The target is bacterial dihydrofolate reductase.

Target sequence: MTDIVFYLARATNGVIGVDGDLPWRIPADLKRFKAMTLGKPMVMGRKTFVSFPAPLPGRRHIVLTRDRSWSADGAEVAHTREEALALAGDVPEVAVIGGAEVFALFLNAATRIELTEVHATPTGDAVVPPFEGWREAAREDHDGYSFVTLVRG

Starting minibinder: MSKTQKDLLRMLKGGLKMFKKVYKDGEEVKKAHKKVIEIVENDELEKLEKAMDEFIKAYREFKGDSKQLDRNVELIKLQAEDLIKEVKEKQ

This is the structural model for those sequences.
């Protein structure tokens, strides 16, 4: 009923970041990310949440953390996948936006991946392996990156 | 003050906090760099490995925080575009 949708950028070598940072600068990706997530609850790890200058307007922030004492203004805190989905409520879509551990936790429940393929091989310590068993439903190529929609398939 | 304006202000303050962190990181890189220079100039080469490790660590922190600031500025720009649209629509 609720679609769980991944929003991530990933380099050719699988790198998605270094300690919550992106090792590339693609302003078009951030603009697309905003357009696609606006009005939807977003599930993320603590490092992703604190990397923003403030909670992003027009979107709920559900922050998954093992630290039961952690809280922050603008964050709805969860400690399990089930708790995060309960916080999201009865909604058409939940956006999962990283990091690597959060993607891994939700992967078997995900129904769509909005992937930005970054045509580079940067150094990084956050890596997401290839999505096995997913079918490319759409692709939009650009200079140095592509927007790709993956569905189960 | 509109909600869009309040949201932009919060993001700007967060960005300023991040800029201050990057500035502090830069000062630590400079300090660590000068220490390596002094060690080499004074032929204190038994200290070189540790001083280089500290310099590289300081530089990596500066580089990482600078990348985070750059992303923060892009997010701020996107919110500012919303406010600019609101102002233009009232004209």
């Amino acid at each position: 009923m609720t679609d769980i949708v991944f929003y991530l950028a990933r380099a050719t070598n699988g790198v998605i970041g270094v300690d919550g940072d992106l090792p590339w600068r693609i302003p078009a990706d951030l603009k697309r990310f905003k357009a696609m997530t606006l009005g939807k609850p977003m599930v993320m790890g603590r490092k992703t949440f604190v990397s923003f200058p403030a909670p992003l307007p027009g979107r709920r922030h559900i922050v998954l953390t093992r630290d039961r004492s952690w809280s922050a203004d603008g964050a709805e805190v969860a400690h399990t996948r089930e708790e995060a989905l309960a916080l999201a409520g009865d909604v058409p879509e939940v956006a999962v936006i990283g990091g690597a551990e959060v993607f891994a936790l939700f992967l078997n429940a995900a129904t769509r991946i909005e992937l930005t393929e970054v045509h580079a091989t940067p150094t990084g310590d956050a890596v997401v392996p290839p999505f096995e068993g997913w079918r490319e439903a759409a692709r939009e190529d650009h200079d140095g990156y592509s927007f790709v929609t993956l569905v189960r398939g | 003050m509109s909600k869009t304006q309040k949201d932009l202000l919060r993001m700007l303050k967060g960005g300023l906090k991040m800029f201050k962190k990057v500035y502090k990181d830069g000062e630590e890189v400079k300090k660590a760099h000068k220490k390596v220079i002094e060690i080499v100039e004074n032929d204190e080469l038994e200290k070189l490995e540790k001083a280089m490790d500290e310099f590289i660590k300081a530089y990596r922190e500066f580089k990482g925080d600078s990348k985070q600031l750059d992303r923060n500025v892009e997010l701020i720009k996107l919110q500012a575009e919303d406010l600019i649209k609101e102002v233009k629509e009232k004209q």

All structures and binding outcomes below are computed predictions, not measurements.

## Round 1: R10V and D82A

R10V replaces binder Arg10, which grazes target Pro53 and Ala54, and D82A removes a salt bridge to target Lys34. The mutations are expected to lower affinity sharply, and the starting design remains the parent sequence. No reliable binding geometry emerges. Loss of the charge pair is a plausible cause, although neither mutation is tested alone.

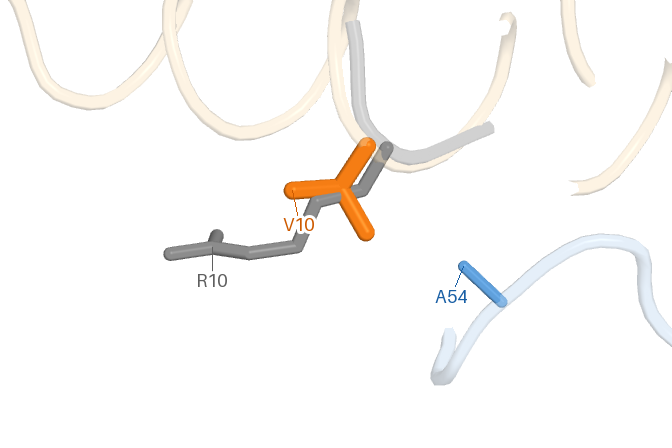
R10V beside target Ala54, with the old side chain gray, the new one orange and the target blue. Only one of the repeated predictions is pictured each time, with dashes for its possible hydrogen bonds; the text follows the consensus of the predictions, so the two can differ.

## Round 2: M18Q and K67H

M18Q changes a helix 1 residue with no stable target contact, and K67H a helix 4 residue that brushes target Leu22 and Pro23. The pair is predicted to make a better binder and is carried forward. Binder Gln18 hydrogen-bonds to the backbone of target Ser51 and Phe52 and rests against Pro53, while binder His67 meets target Asp21. The glutamine amide probably suits exposed backbone groups that methionine cannot satisfy.

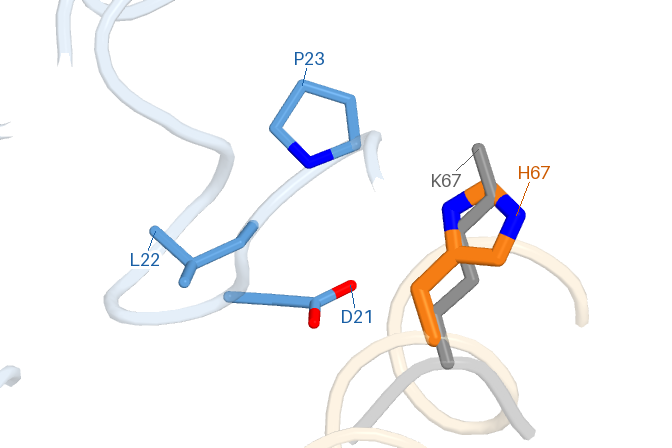
K67H with target Asp21, Leu22 and Pro23.

## Round 3: R10A and N42K

R10A shortens the side chain skirting target Pro53 and Ala54, and N42K alters helix 2, outside the interface. The pair ranks as a large predicted gain for binding and joins the parent sequence. Neither residue gains a contact, but binder Gln18 adds a hydrogen bond to the target Val50 backbone, and binder His67 adds a backbone hydrogen bond with target Asp21. The benefit appears indirect and cannot be assigned to either mutation.

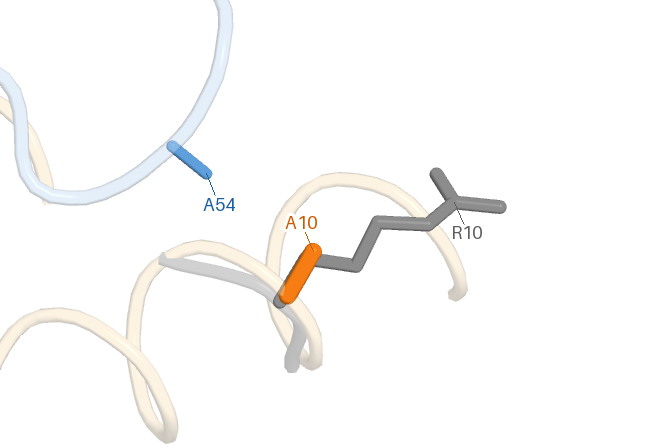
R10A beside target Ala54.

## Round 4: L75G and Q79M

L75G removes a leucine in light contact with target Leu30, Phe52, Pro53 and Leu56, and Q79M replaces a glutamine lying against target Pro57. These mutations are expected to reduce affinity greatly and are discarded. The binder can no longer be placed with confidence. Glycine may destabilize helix 4 and leave a gap over a hydrophobic surface.

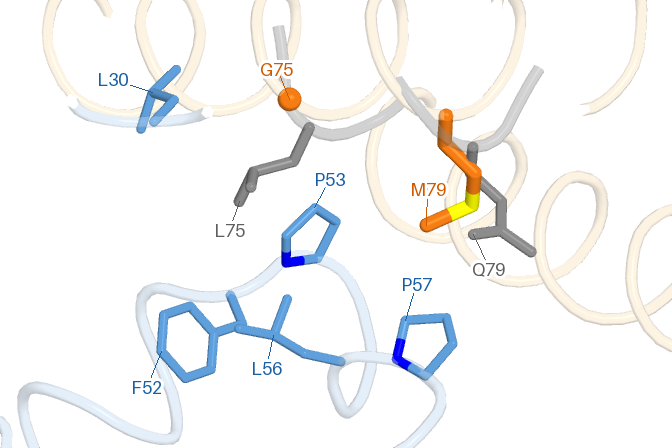
L75G and Q79M with target Leu30, Phe52, Pro53, Leu56 and Pro57.

## Round 5: H67K and Q68I

H67K replaces the histidine running along target Asp21 to Trp24, and Q68I a glutamine touching target Asp21 and Ser51. Against the parent sequence, the variant is predicted to bind far more poorly and is dropped. Binder Lys67 forms a salt bridge with target Asp21, and binder Ile68 meets target Gly20, but binder Gln18 loses its hydrogen bonds. The new charge pair apparently cannot offset that disruption.

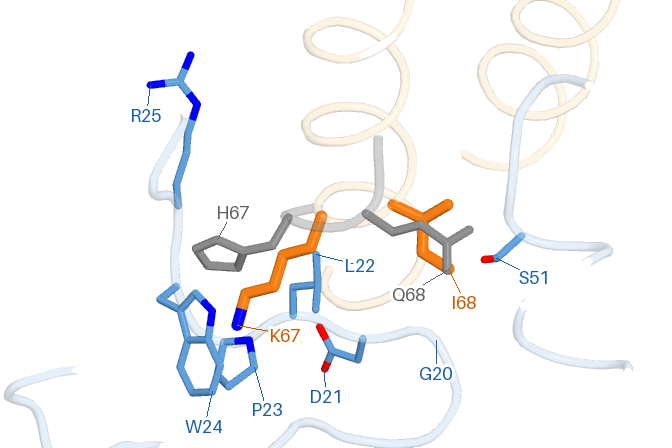
H67K and Q68I with target Gly20 to Arg25 and Ser51.

## Round 6: Q18A and E74L

Q18A removes the amide bonded to the backbone of target Val50, Ser51 and Phe52. E74L replaces a glutamate that pairs with target Arg25 and touches Pro27 and Leu30. The combination is a large predicted loss for binding and is not kept. Binder Ala18 makes no lasting contact, while Leu74 keeps its neighbors without the salt bridge. Nonpolar packing seems a poor substitute for the lost polar interactions.

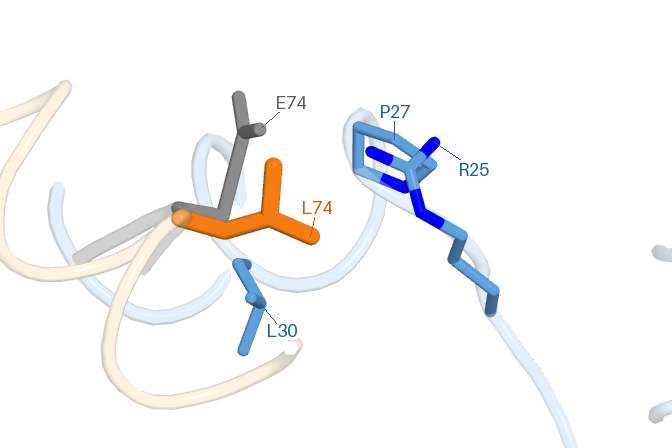
E74L with target Arg25, Pro27 and Leu30.

## Round 7: G14I and Q18V

G14I adds bulk where glycine just reaches target Pro53, and Q18V removes the hydrogen bonds to target Val50 through Phe52. Affinity is expected to fall steeply, so the parent sequence stands. No dependable complex is obtained. Isoleucine may crowd the target surface, and valine has no side-chain group that could bond to it.

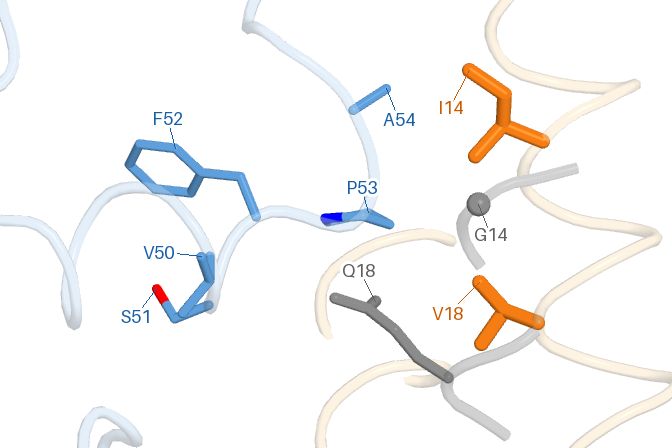
G14I and Q18V with target Val50 to Ala54.

## Round 8: Q68I and L78M

Q68I replaces the glutamine against target Asp21 and Ser51, and L78M the leucine against target Leu30 and Lys31. The result is predicted to be a better binder and becomes the parent sequence. Both positions keep their partners, with binder Ile68 also reaching target Leu22 and binder Met78 reaching target Lys34. Broader nonpolar packing probably helps. Given round 5, any benefit of Ile68 may depend on its neighbors.

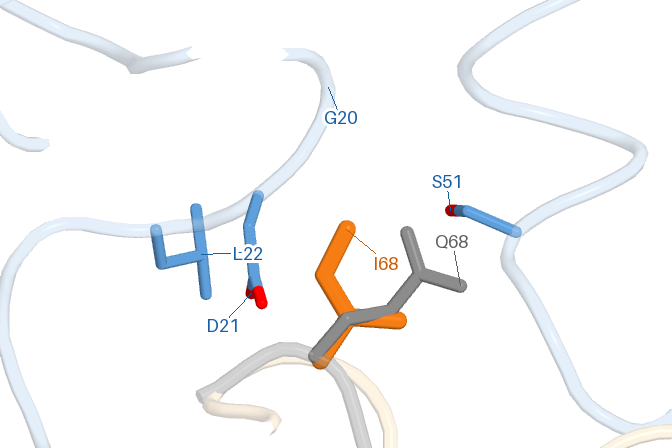
Q68I with target Gly20, Asp21, Leu22 and Ser51.

## Round 9: H67D and N72M

H67D replaces a histidine now engaging target Asp21 through Arg25. N72M replaces an asparagine that bonds to the target Ser51 backbone and touches Pro53. The pair counts as a major predicted setback for binding and is rejected. Binder Asp67 retains only target Asp21, and binder Met72 lies over target Ser51 to Pro53 without the hydrogen bond. Binder Gln18 also loses its bonds, suggesting a disturbance across the site.

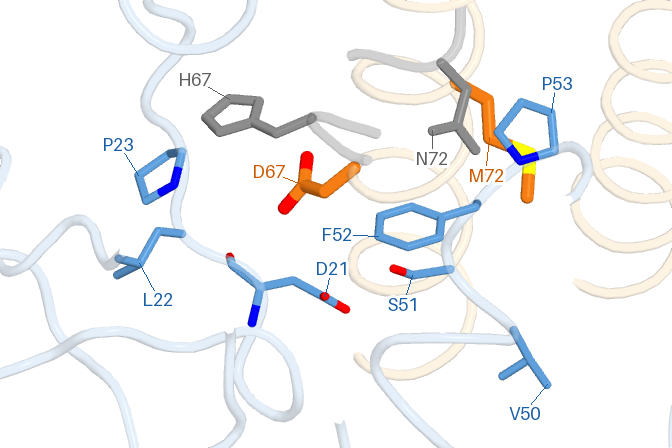
H67D and N72M with target Asp21 to Pro23 and Val50 to Pro53.

## Round 10: Q18L and M78L

Q18L removes the amide bonded to target Val50 through Phe52, and M78L reverts the residue against target Leu30, Lys31 and Lys34. The mutations are expected to weaken affinity greatly and are set aside. Binder Leu78 keeps the same partners, whereas Leu18 disengages and His67 loses backbone hydrogen bonds. Because Leu78 was tolerated earlier, position 18 is the likelier cause.

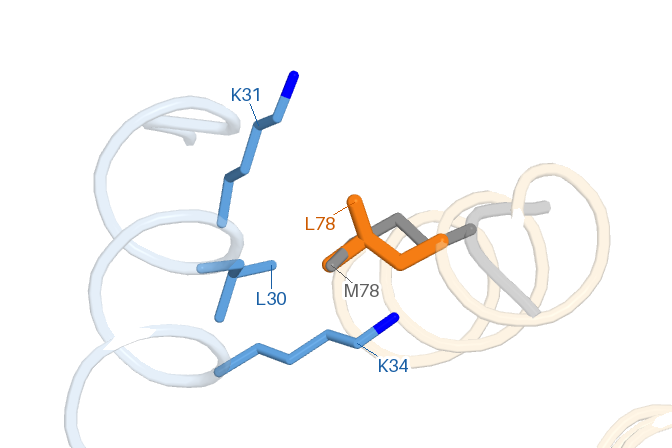
M78L with target Leu30, Lys31 and Lys34.

## Round 11: A10F and M11F

A10F enlarges a residue at the edge of target Pro53 and Ala54, and M11F replaces a methionine resting on target Pro53 and Pro57. The variant is predicted to bind more poorly than the parent sequence, which is retained. Binder Phe10 stays peripheral, and Phe11 adds target Ala54 and Leu56, but binder Gln79 loses target Pro57. A rigid ring may gain its contacts at a neighbor's expense.

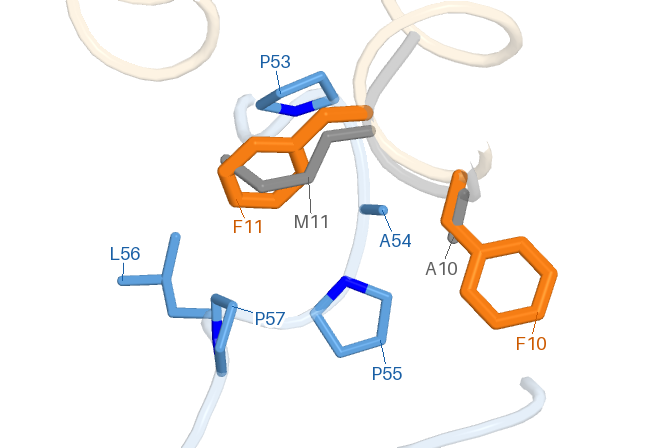
A10F and M11F with target Pro53 to Pro57.

## Round 12: E44K and K90A

E44K, in a loop, and K90A, in helix 4, alter residues with no persistent target contact. The pair rates as roughly neutral for predicted binding and is not adopted. Neither new residue engages the target, which probably explains the tolerance.

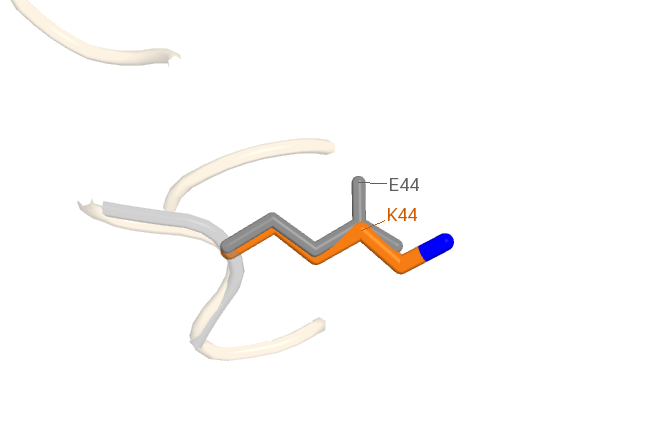
E44K, with no target residue near enough to draw.

## Round 13: D65E and H67D

D65E lengthens a loop residue that skims target Asp21 and Arg25, and H67D replaces the histidine spanning that same stretch. Affinity is expected to drop sharply, and both are discarded. Binder Glu65 makes no stable contact, and Asp67 sits close to the negative charge of target Asp21. Repulsion is a likely contributor, and binder Gln18 and Ile68 also lose interactions.

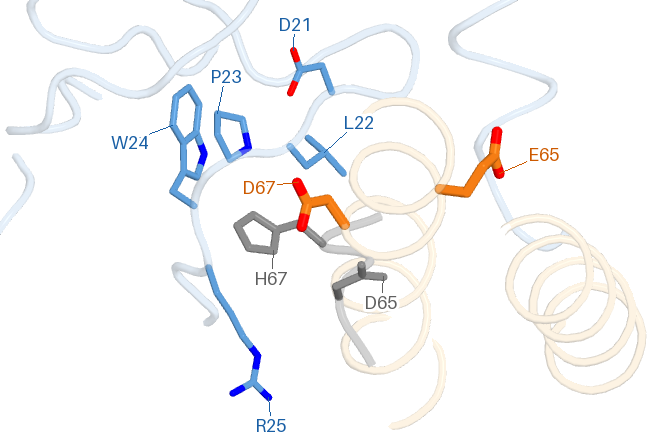
D65E and H67D with target Asp21 to Arg25.

## Round 14: A10I and I68A

A10I changes the alanine bordering target Pro53 and Ala54, and I68A trims the isoleucine against target Asp21, Leu22 and Ser51. A poorer binder is predicted, leaving the parent sequence in place. Binder Ile10 remains marginal, Ala68 keeps only target Asp21, and binder Met11 loses target Pro53. Reduced packing plausibly accounts for the decline.

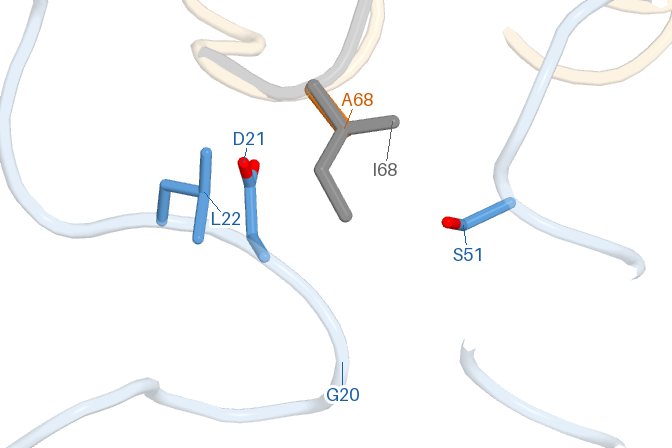
I68A with target Gly20, Asp21, Leu22 and Ser51.

## Round 15: I68Q and E74A

I68Q reverts the residue covering target Asp21, Leu22 and Ser51, and E74A shortens the glutamate on target Pro27 and Leu30. The pair is a predicted loss for binding and is dropped. Binder Gln68 misses target Leu22, and binder Ala74 only grazes target Leu30. Both changes probably leave nonpolar target surface less well covered.

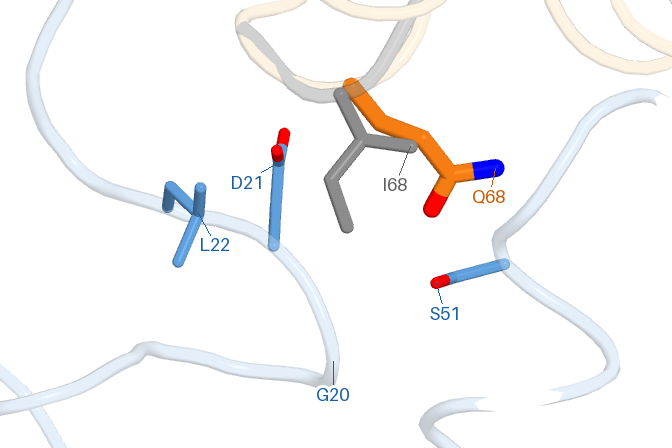
I68Q with target Gly20, Asp21, Leu22 and Ser51.

## Round 16: Q18V and S66N

Q18V removes the bonds to the backbone of target Val50 through Phe52, and S66N alters a loop residue lightly touching target Asp21 and Arg25. The mutations are expected to lower affinity and are not kept. Binder Val18 merely brushes target Phe52, binder Asn66 has no lasting contact, and binder Arg60 approaches the like-charged target Arg25. The milder decline than in round 7 hints that G14I added to that loss.

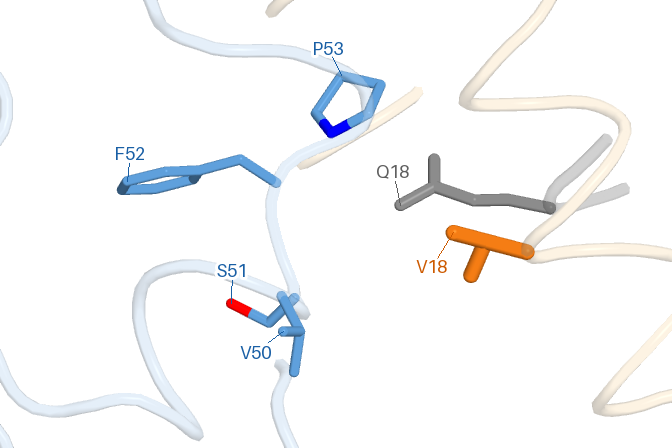
Q18V with target Val50 to Pro53.

## Round 17: Q18Y and I68V

Q18Y exchanges the amide bonded to target Val50 through Phe52 for an aromatic side chain, and I68V shortens the residue on target Asp21, Leu22 and Ser51. The variant is predicted to bind less well than the parent sequence and is rejected. Binder Tyr18 finds no stable partner, and Val68 keeps only target Asp21. Tyrosine can form hydrogen bonds, so geometry presumably matters too.

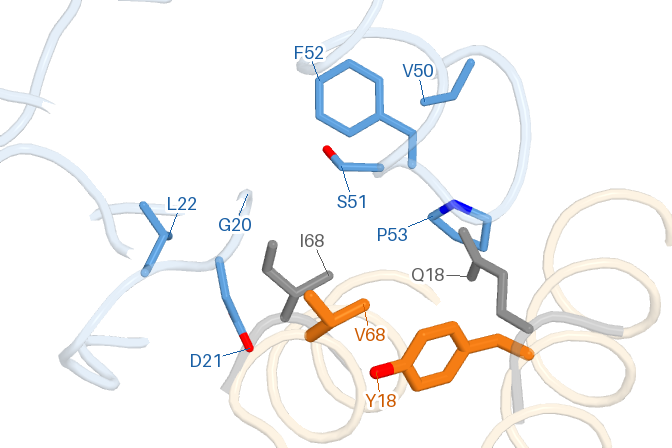
Q18Y and I68V with target Gly20 to Leu22 and Val50 to Pro53.

## Round 18: H67G and I68Q

H67G deletes the side chain lying along target Asp21 through Arg25, and I68Q replaces the isoleucine on target Asp21, Leu22 and Ser51. The pair is about neutral for predicted binding, and the parent sequence stands. Binder Gly67 keeps only a backbone hydrogen bond with target Asp21, and binder Gln68 touches target Asp21 and Ser51. The contacts do not explain this tolerance, which suggests that neither original side chain is indispensable.

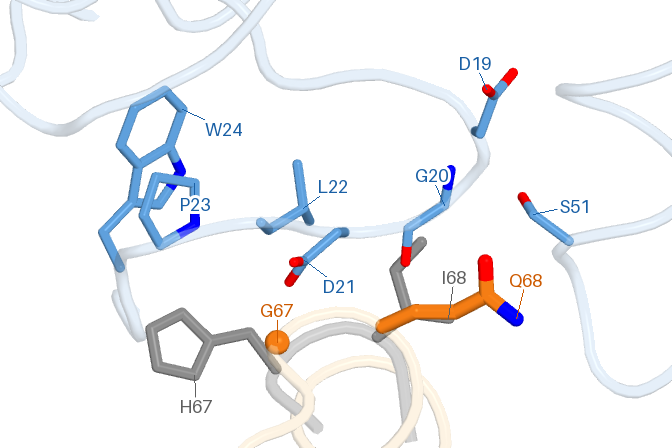
H67G and I68Q with target Asp19 to Trp24 and Ser51.

## Final design and target preferences

The best design carries R10A, M18Q, N42K, K67H, Q68I and L78M and is predicted to bind far better than the start, with a confidently modelled interface.

Final sequence: MSKTQKDLLAMLKGGLKQFKKVYKDGEEVKKAHKKVIEIVEKDELEKLEKAMDEFIKAYREFKGDSHILDRNVELIKMQAEDLIKEVKEKQ

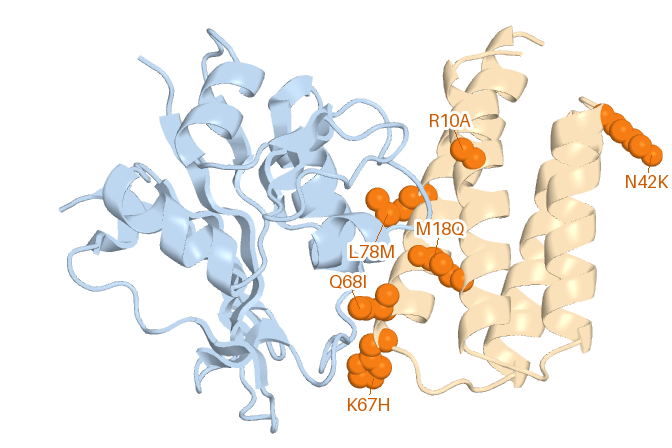
The final complex, with the target pale blue, the binder pale orange and the mutated side chains as orange spheres.

The predictions favor a binder that hydrogen-bonds to the backbone of target Val50 through Phe52, using binder Gln18 supported by Arg71 and Asn72. Every replacement of Gln18 fares worse, although always alongside another mutation.

Around these bonds, the favored design packs binder Met11 and Gln79 against target Pro57, binder Glu74 and Met78 against target Leu30, and binder Ile68 against target Leu22. Binder Asp70 and Asp82 complement the positive charges of target Arg25 and Lys34, respectively. Binder positions 67 and 68 accept histidine with isoleucine or glycine with glutamine, and small residues appear to suit positions 10 and 14.

With the same caution about paired mutations, the predictions disfavor aspartate or lysine at binder position 67, added bulk at 10, 11 and 14, glycine at 75, and nonpolar replacements at 18, 72, 74 and 82.